# Redesigning a nanobody against an L7Ae family protein

The target is a 50S ribosomal protein L7ae family protein from Mesoaciditogaceae.

Target sequence: MEDRDASVHGRRVQRFMKEKDEKQILGMLGFAAKTGKIVLGQKALKSYITNFQSDKILIFASDRGESVDSLIKKCKSNNVPFVKLNCDKKTIGKAVGKAEVSAVGIIESTFVSGIKKIIYDDSTGGI

Starting nanobody, numbered sequentially: QVQLQESGGGLVQAGGSLRLSCAASGRTFGILLMGWFRQAPGTEREFVAAIRWRSGTTYYADSVKGRFTISIDKAKNTVYLQMNSLKPEDTAVYYCAASEVLGGEDDFEYWGQGTQVTVSS

A model of the two together, with the target as the first chain:
């Protein structure tokens, strides 16, 4: 995988997640989606943040928006970990079999744990 | 709420060295990244360096690689920028920044007041 930053605009911008790691997260989302283990939609995601009893994480697209900002604030106030990918909502949508997805929660604990290792850069997650 | 306080700026001759410090206080347990940005008069703020808080993984703008080193002292909730081989082009206000989001340089939420670094020839 090329490590090129998002240079479509003719300049390099720093990303803090390697393209390889982002691709791995998208793959996990795809598997979770195929098994019905994802949460989509603003109302469902707010309930997931506050009420789901197991290990949690929210994955956000790079796109800005009031609904994304609201969910991020809710994650922070509920101590729910989250990550913002460099890819847009169309890319996340494709990974989970939808047109566009700005935010997704995961209800499979092994995928949540794997993604946490990537975002916290724990030593056991590297090759 | 996270508060950031920079220190260590000043005047230095070209070729010299300077060490910046940034102490973080408040609700710091959620921070994933700390970093440094700089802004010279009439320019946009630009990324300098960042460090992942737990692992110590570092990131540098191309213009400072090999000359600047970012590091952390977790016990003091403090991030440092060691600046060596300073050039007049490094003259800027340096800002400490922190993020609870693992994303890009546009996602830093918390900012210090800035500390001036002036490099004379």
């Amino acid at each position: 995988m090329e490590d090129r930053d998002a240079s479509v605009h003719g300049r390099r911008v720093q990303r803090f997640m390697k393209e390889k790691d982002e691709k791995q997260i998208l793959g996990m989302l795809g598997f979770a989606a195929k098994t019905g283990k994802i949460v989509l939609g603003q109302k469902a995601l707010k309930s997931y943040i506050t009420n789901f009893q197991s290990d949690k994480i929210l994955i956000f697209a790079s796109d800005r928006g009031e609904s994304v900002d609201s969910l991020i604030k809710k994650c922070k106030s509920n101590n729910v970990p989250f990550v913002k990918l460099n890819c847009d909502k169309k890319t996340i949508g494709k990974a989970v079999g939808k047109a566009e997805v700005s935010a997704v929660g995961i209800i499979e604990s092994t995928f949540v744990s794997g993604i946490k290792k990537i975002i916290y850069d724990d030593s056991t997650g590297g090759i | 709420q996270v508060q950031l306080q920079e220190s260590g700026g000043g005047l230095v001759q070209a070729g010299g060295s300077l060490r910046l410090s940034c102490a973080a206080s408040g609700r710091t347990f959620g921070i994933l990244l700390m970093g440094w940005f700089r802004q010279a008069p009439g320019t946009e703020r630009e990324f300098v360096a960042a460090i992942r808080w737990r692992s110590g993984t570092t990131y540098y703008a191309d213009s400072v690689k090999g000359r600047f080193t970012i590091s952390i002292d977790k016990a003091k909730n403090t991030v440092y920028l060691q600046m060596n081989s300073l050039k007049p082009e490094d003259t800027a206000v340096y800002y400490c920044a922190a993020s609870e989001v693992l994303g890009g340089e546009d996602d830093f939420e918390y900012w210090g007041q800035g500390t001036q670094v002036t490099v004379s020839s």

Every structure and every effect on binding described here is a computer prediction, not a measurement.

## Around target F16 and F82

The first mutant combines L33->Q in the binder's CDR1 with Y59->L in CDR2. Both original side chains lie against target F16, and Y59 also touches Q14 and hydrogen bonds to the F16 backbone. The pair is predicted to weaken affinity sharply. The model cannot place this mutant reliably, so there are no new contacts to read. A polar glutamine and a smaller leucine probably make a poorer enclosure for the F16 ring, though their effects cannot be separated. The starting design stays.

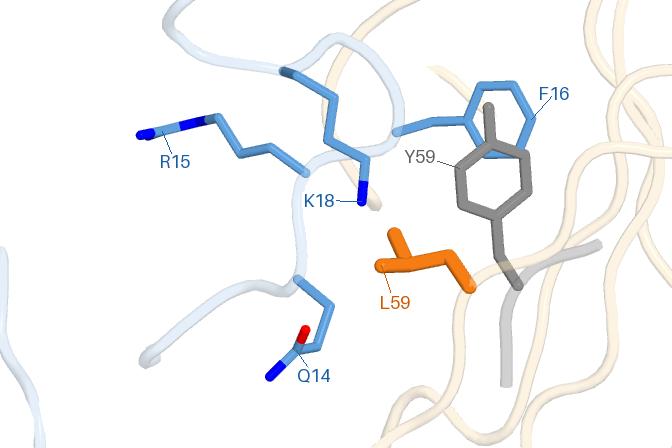
Y59->L near target Q14, R15, F16 and K18, with the old side chain in gray, the new one in orange and target residues in blue. The close-ups each come from a single predicted structure, whose polar contacts are dashed; only those that persist from model to model count as bonds in the text.

Next, Y59->F alone removes the hydroxyl from the ring that meets target Q14 and F16. Modelled binding is about level with the starting design, which is retained. F59 keeps the ring contacts but loses the hydrogen bond, suggesting that the hydroxyl contributes little here.

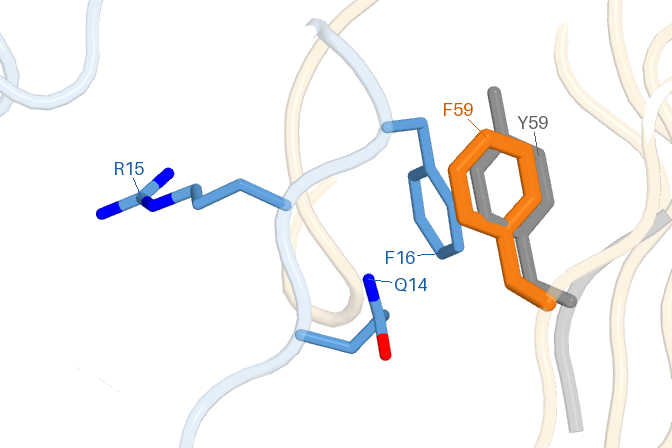
Y59->F beside target Q14, R15 and F16.

Binder L32 in CDR1 rests on target Y120, and V101 in CDR3 on F82. Introducing L32->I and V101->L is predicted to raise binding, and this mutant becomes the best design so far. I32 reaches target I119 as well as Y120, while L101 extends to V83 and K84. Both replacements remain hydrophobic and cover more of the target, so either could account for the gain.

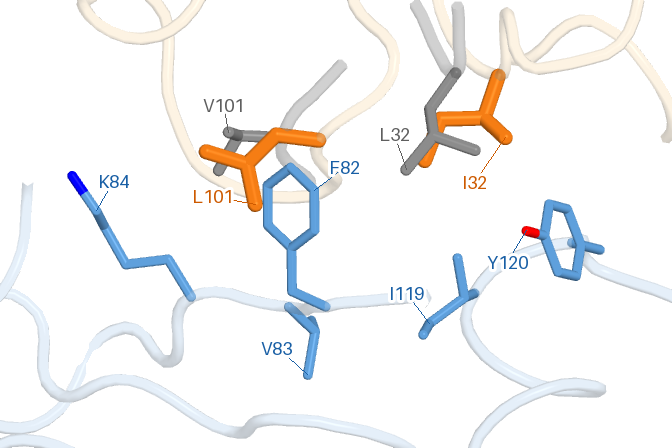
V101->L and L32->I with target F82, V83, K84, I119 and Y120.

L102->K alters a CDR3 leucine that nestles among target F16, M17 and V83 and shares a backbone hydrogen bond with K84. Predicted affinity drops steeply, and the replacement is discarded. No dependable complex emerges. Lysine could in principle make the same backbone bond, so the likely problem is burying a charge among nonpolar side chains.

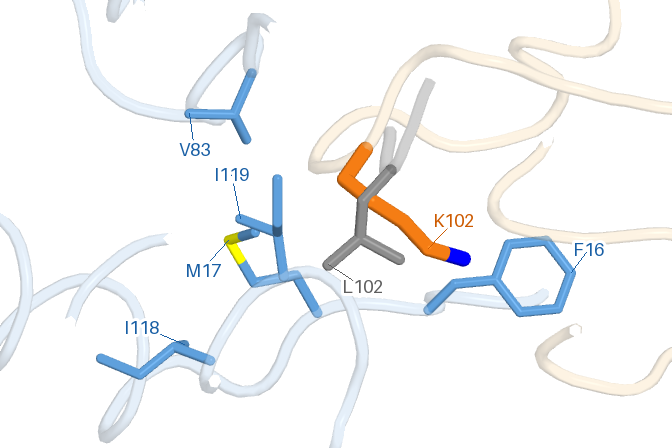
L102->K amid target F16, M17, V83, I118 and I119.

## Target D121 and K84

In CDR2, R52->M and S55->M replace two hydrogen bond donors. Binder R52 bonds to the backbone of target I118 and I119 and forms a salt bridge with D121, while S55 hydrogen bonds to D121. The computed result is a large loss relative to the best design so far, and neither replacement is kept. M52 only grazes I119, and M55 leans on D121 without bonding to it. Methionine fills space but cannot supply arginine's charge or hydrogen bonds, which probably explains much of the loss.

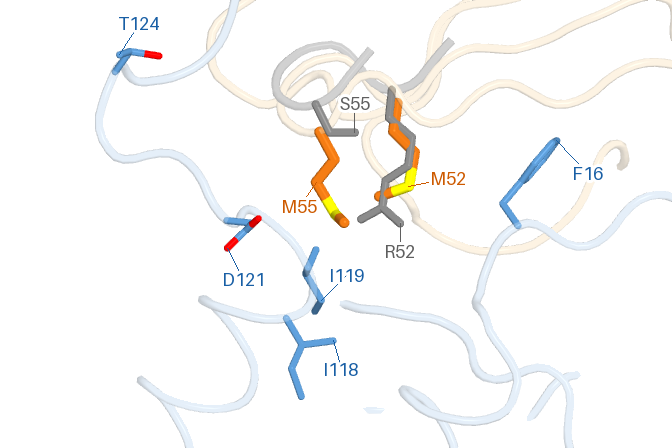
R52->M and S55->M near target F16, I118, I119, D121 and T124.

The next mutant pairs L33->I, at a contact with target F16, with G104->D, where a CDR3 glycine only skims Q14, R15 and F16. Introducing them is expected to strengthen binding, and both join the best design so far. I33 still meets F16. D104 lies against target V13 and R15 and forms a salt bridge with K84, although binder R54 loses its bridge to D122. An acid suits this basic patch and is a plausible source of the gain, but I33 may contribute too.

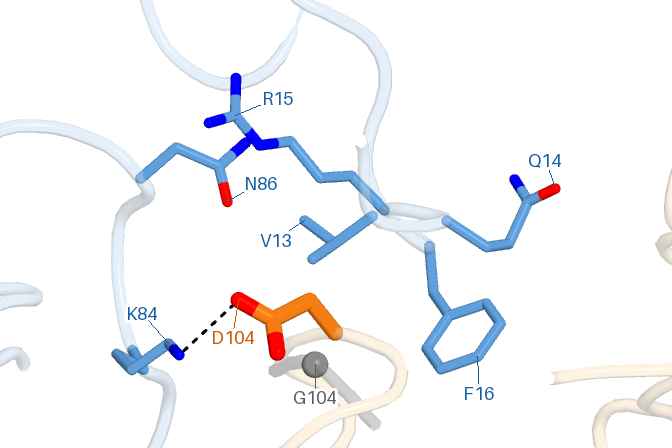
G104->D with target V13, Q14, R15, F16, K84 and N86.

G103->E and D107->E both fall in CDR3, where G103 makes a backbone hydrogen bond with target F16 and D107 a salt bridge with K84. Together they weaken predicted affinity greatly and are dropped. E103 keeps the backbone bond, both glutamates pair with K84, and E107 also reaches R64. However, binder D104 loses its bridge to K84, and L101 loses contact with target F60 and V83. The acids may be competing for the same lysine while distorting the loop: new salt bridges need not add up to a better interface.

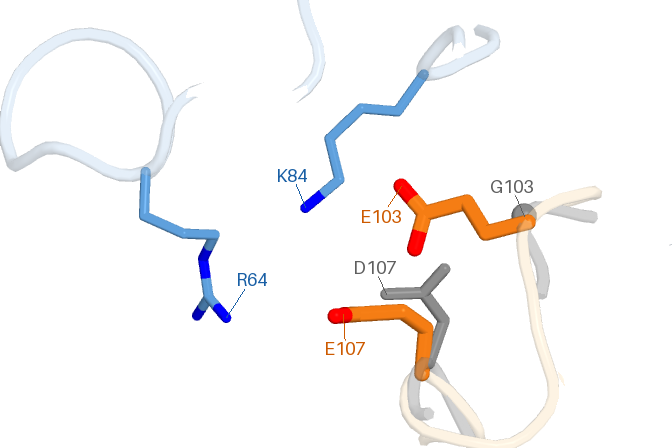
G103->E and D107->E beside target R64 and K84.

Another mutant combines R52->M with D104->Y. Binder R52 bonds to the backbone of target I118 and I119, while D104 touches V13 and R15 and pairs with K84. Modelled binding falls far below the best design so far, which stands. The binder's placement is too uncertain to interpret. Each replacement removes a polar anchor from a different loop, and either might be responsible.

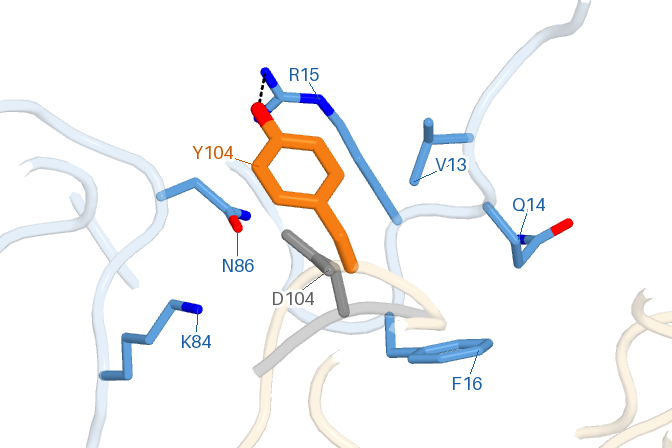
D104->Y near target V13, Q14, R15, F16, K84 and N86.

S55->G removes the CDR2 side chain that touches and hydrogen bonds to target D121. Introducing it is predicted to raise binding, and it is carried forward. G55 itself hardly contacts Y120 or D121, but the backbones of binder G56 and T57 now hydrogen bond to D121, and R52 rests against it again. Glycine's small size and flexibility probably let the loop present its backbone to the aspartate. A replacement can thus act through its neighbors.

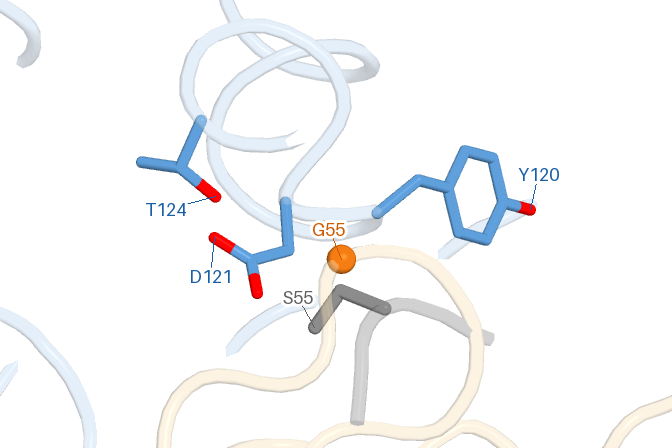
S55->G beside target Y120, D121 and T124.

## Target Y120, F82 and F16

R54->F changes a CDR2 residue lying on target Y120, and L101->I changes the CDR3 contact with F60, F82, V83 and K84. The pair improves predicted affinity and gives the new best design so far. F54 stays on Y120, while I101 keeps F82 and K84 and exchanges F60 and V83 for I72. Binder R52 now forms a salt bridge with target D122, and the backbone bonds of CDR2 move from D121 to D122. Ring-to-ring contact at position 54 and a snugger fit at 101 are both reasonable explanations, but neither is tested alone.

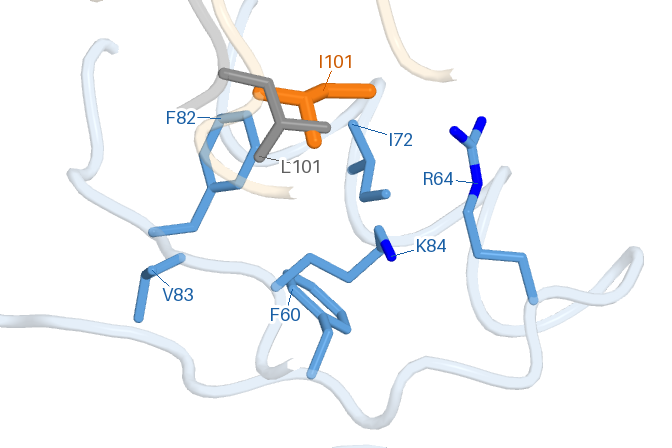
L101->I among target F60, R64, I72, F82, V83 and K84.

Y59->F returns, now with F108->V in CDR3. Both original rings contact target F16, with Y59 also touching Q14 and bonding to the F16 backbone. The computed outcome is a heavy loss, so the mutant is set aside. It yields no trustworthy arrangement of the two proteins. Since Y59->F alone made little difference in the starting design, suspicion falls on V108, which may be too small to cover F16.

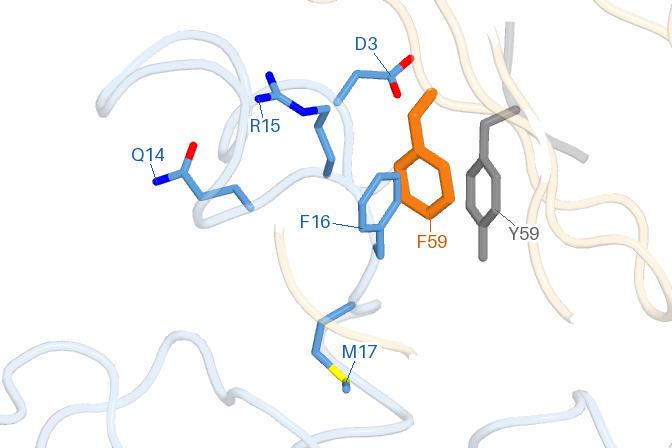
Y59->F near target D3, Q14, R15, F16 and M17.

Binder F54 sits on target Y120, and I101 against I72, F82 and K84. Introducing F54->Y and I101->M is expected to lower binding, and the best design so far is unchanged. Y54 still meets Y120, while M101 trades I72 for F60. Elsewhere, binder G55 loses its bond to target D122 and D107 its bridge to R64. Flexible methionine may fit less firmly than a branched side chain, though the added hydroxyl at 54 could also matter.

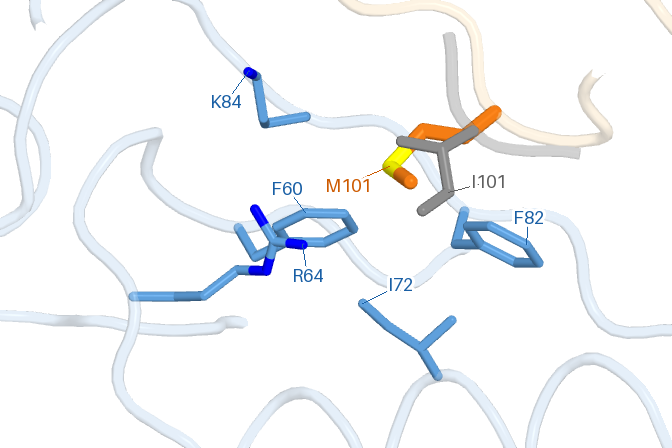
I101->M with target F60, R64, I72, F82 and K84.

I33->N and G103->F alter two contacts with target F16, one through a CDR1 side chain and the other through the CDR3 backbone. Predicted affinity is far weaker, and neither replacement is retained. The model finds no convincing way to dock this mutant. Asparagine puts a polar group beside the F16 ring, as glutamine did earlier, and phenylalanine may crowd a spot where the backbones approach closely.

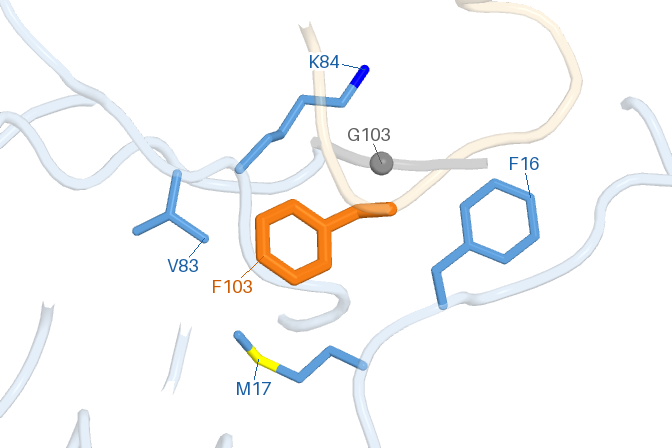
G103->F near target F16, M17, V83 and K84.

## The charged edges of the interface

G55->S restores serine where the binder's backbone now bonds to target D122, and E100->K reverses the charge of a CDR3 residue lying against K76. Modelled binding shows a large loss against the best design so far, which is kept. The binder shifts on the target. S55 bonds to D121, R52 loses its bridge to D122, and K100 leaves K76 and just brushes Y120. Repulsion between the lysines and disruption of the CDR2 turn could both contribute.

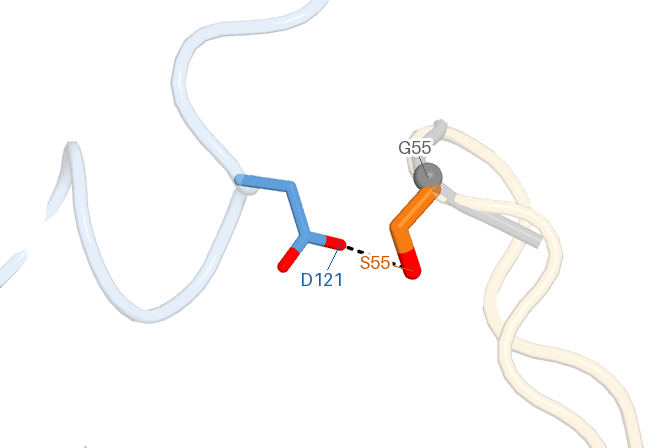
G55->S beside target D121, with the old binder laid onto the new pose.

Binder G56 makes a backbone hydrogen bond to target D122, while D104 touches V13 and R15 and pairs with K84. Introducing G56->N and D104->E is predicted to reduce binding, so both are dropped. E104 keeps the aspartate's contacts. N56, however, scarcely reaches D122, binder G55 loses its bond to that residue, and R52 loses its bond to I119. This points toward a disturbed CDR2, without ruling out a cost from the longer acid.

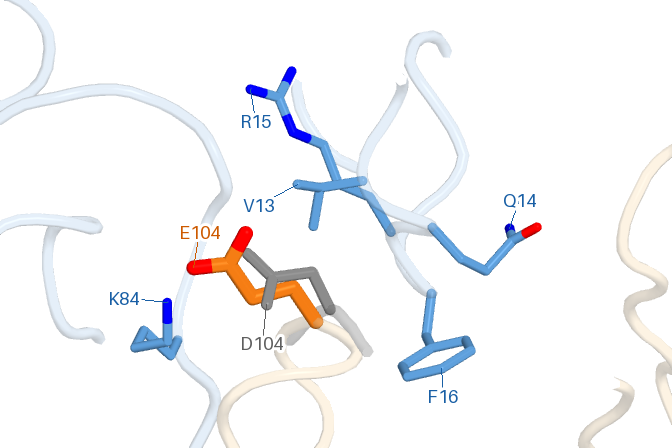
D104->E with target V13, Q14, R15, F16 and K84.

F54->E replaces the ring on target Y120, and D106->L replaces a CDR3 acid paired with R11. The combination weakens predicted affinity severely and is not adopted. E54 still touches Y120, while L106 contacts V13 but cannot form the salt bridge. Binder I32 also loses target I119, and G55 its bond to D122. Likely costs are the missing charge pair and a new acid close to the target's own D121 and D122.

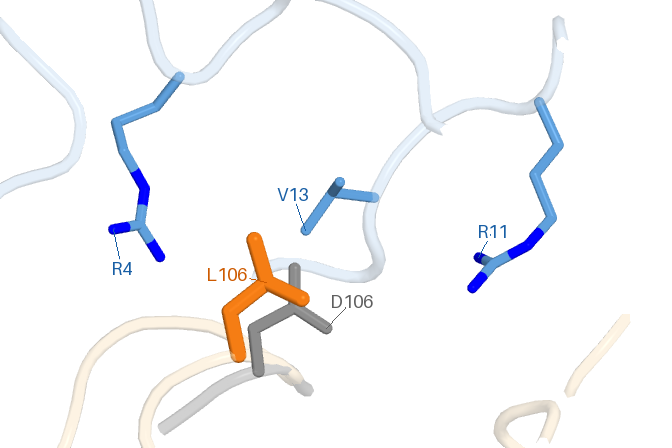
D106->L near target R4, R11 and V13.

G55->S is also tried with D104->Y, altering the glycine bonded to target D122 and the acid that touches V13 and R15 and pairs with K84. Computed binding is far below that of the best design so far, and the mutant is rejected. S55 rests against D121, while Y104 touches R15 and N86 without a salt bridge. Binder T57 loses its backbone bond to D122, and L102 its hold on V83 and K84. Both loops appear to be unsettled, so the loss may be shared.

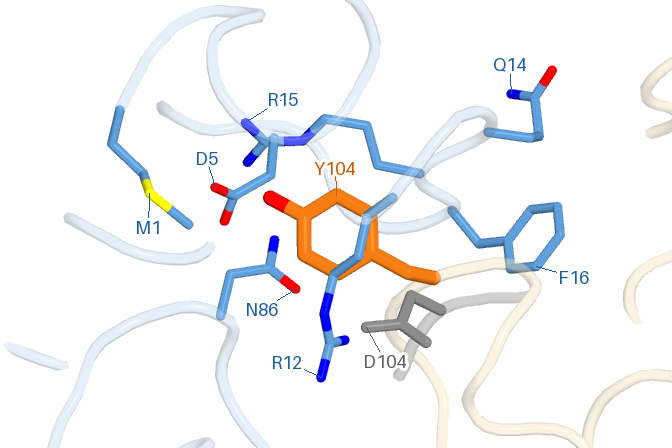
D104->Y among target M1, D5, R12, Q14, R15, F16 and N86.

## The complete interface

The best design overall carries L32->I, L33->I, R54->F, S55->G, V101->I and G104->D. It is predicted to bind far better than the starting nanobody, with a confidently modelled interface.

Final sequence: QVQLQESGGGLVQAGGSLRLSCAASGRTFGIIIMGWFRQAPGTEREFVAAIRWFGGTTYYADSVKGRFTISIDKAKNTVYLQMNSLKPEDTAVYYCAASEILGDEDDFEYWGQGTQVTVSS

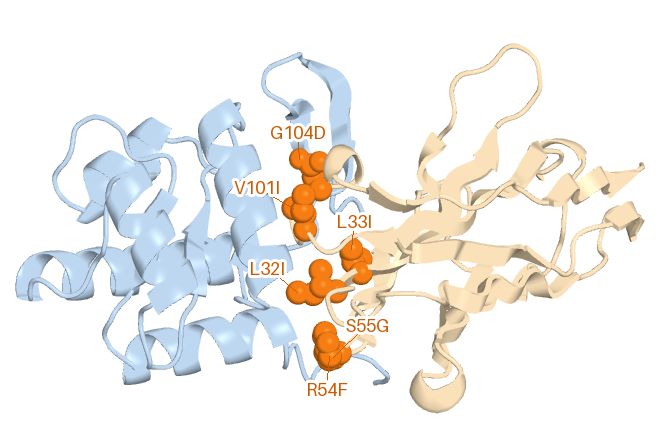
The final complex, with the target in pale blue, the binder in pale orange and side chains that differ from the start as orange spheres.

## What this target wants from a binder

The predictions favor a hydrophobic enclosure for target F16, built from binder I33, F47, A50, Y59, L102 and F108. Phenylalanine can serve at 59, at least in the starting design. They also favor branched hydrophobic residues at 32, against target I119 and Y120, and at 101, against I72 and F82. The best design adds phenylalanine at 54 against Y120.

Near target I118 through D122, the preferred CDR2 has arginine at 52 and glycines at 55 and 56, leaving its backbone available for hydrogen bonds. In CDR3, glycine at 103 bonds to the F16 backbone, and acids meet the target's basic residues: D104 and D107 at K84, E105 and D106 at R11, and E100 and E109 at K76.

The predictions argue most directly against lysine at binder position 102. On the evidence of paired replacements, they also disfavor polar residues at 33, a small side chain at 108, methionine at 52, an acid at 54, side chains in place of those three glycines, removal of the CDR3 acids, and further crowding of acids around target K84.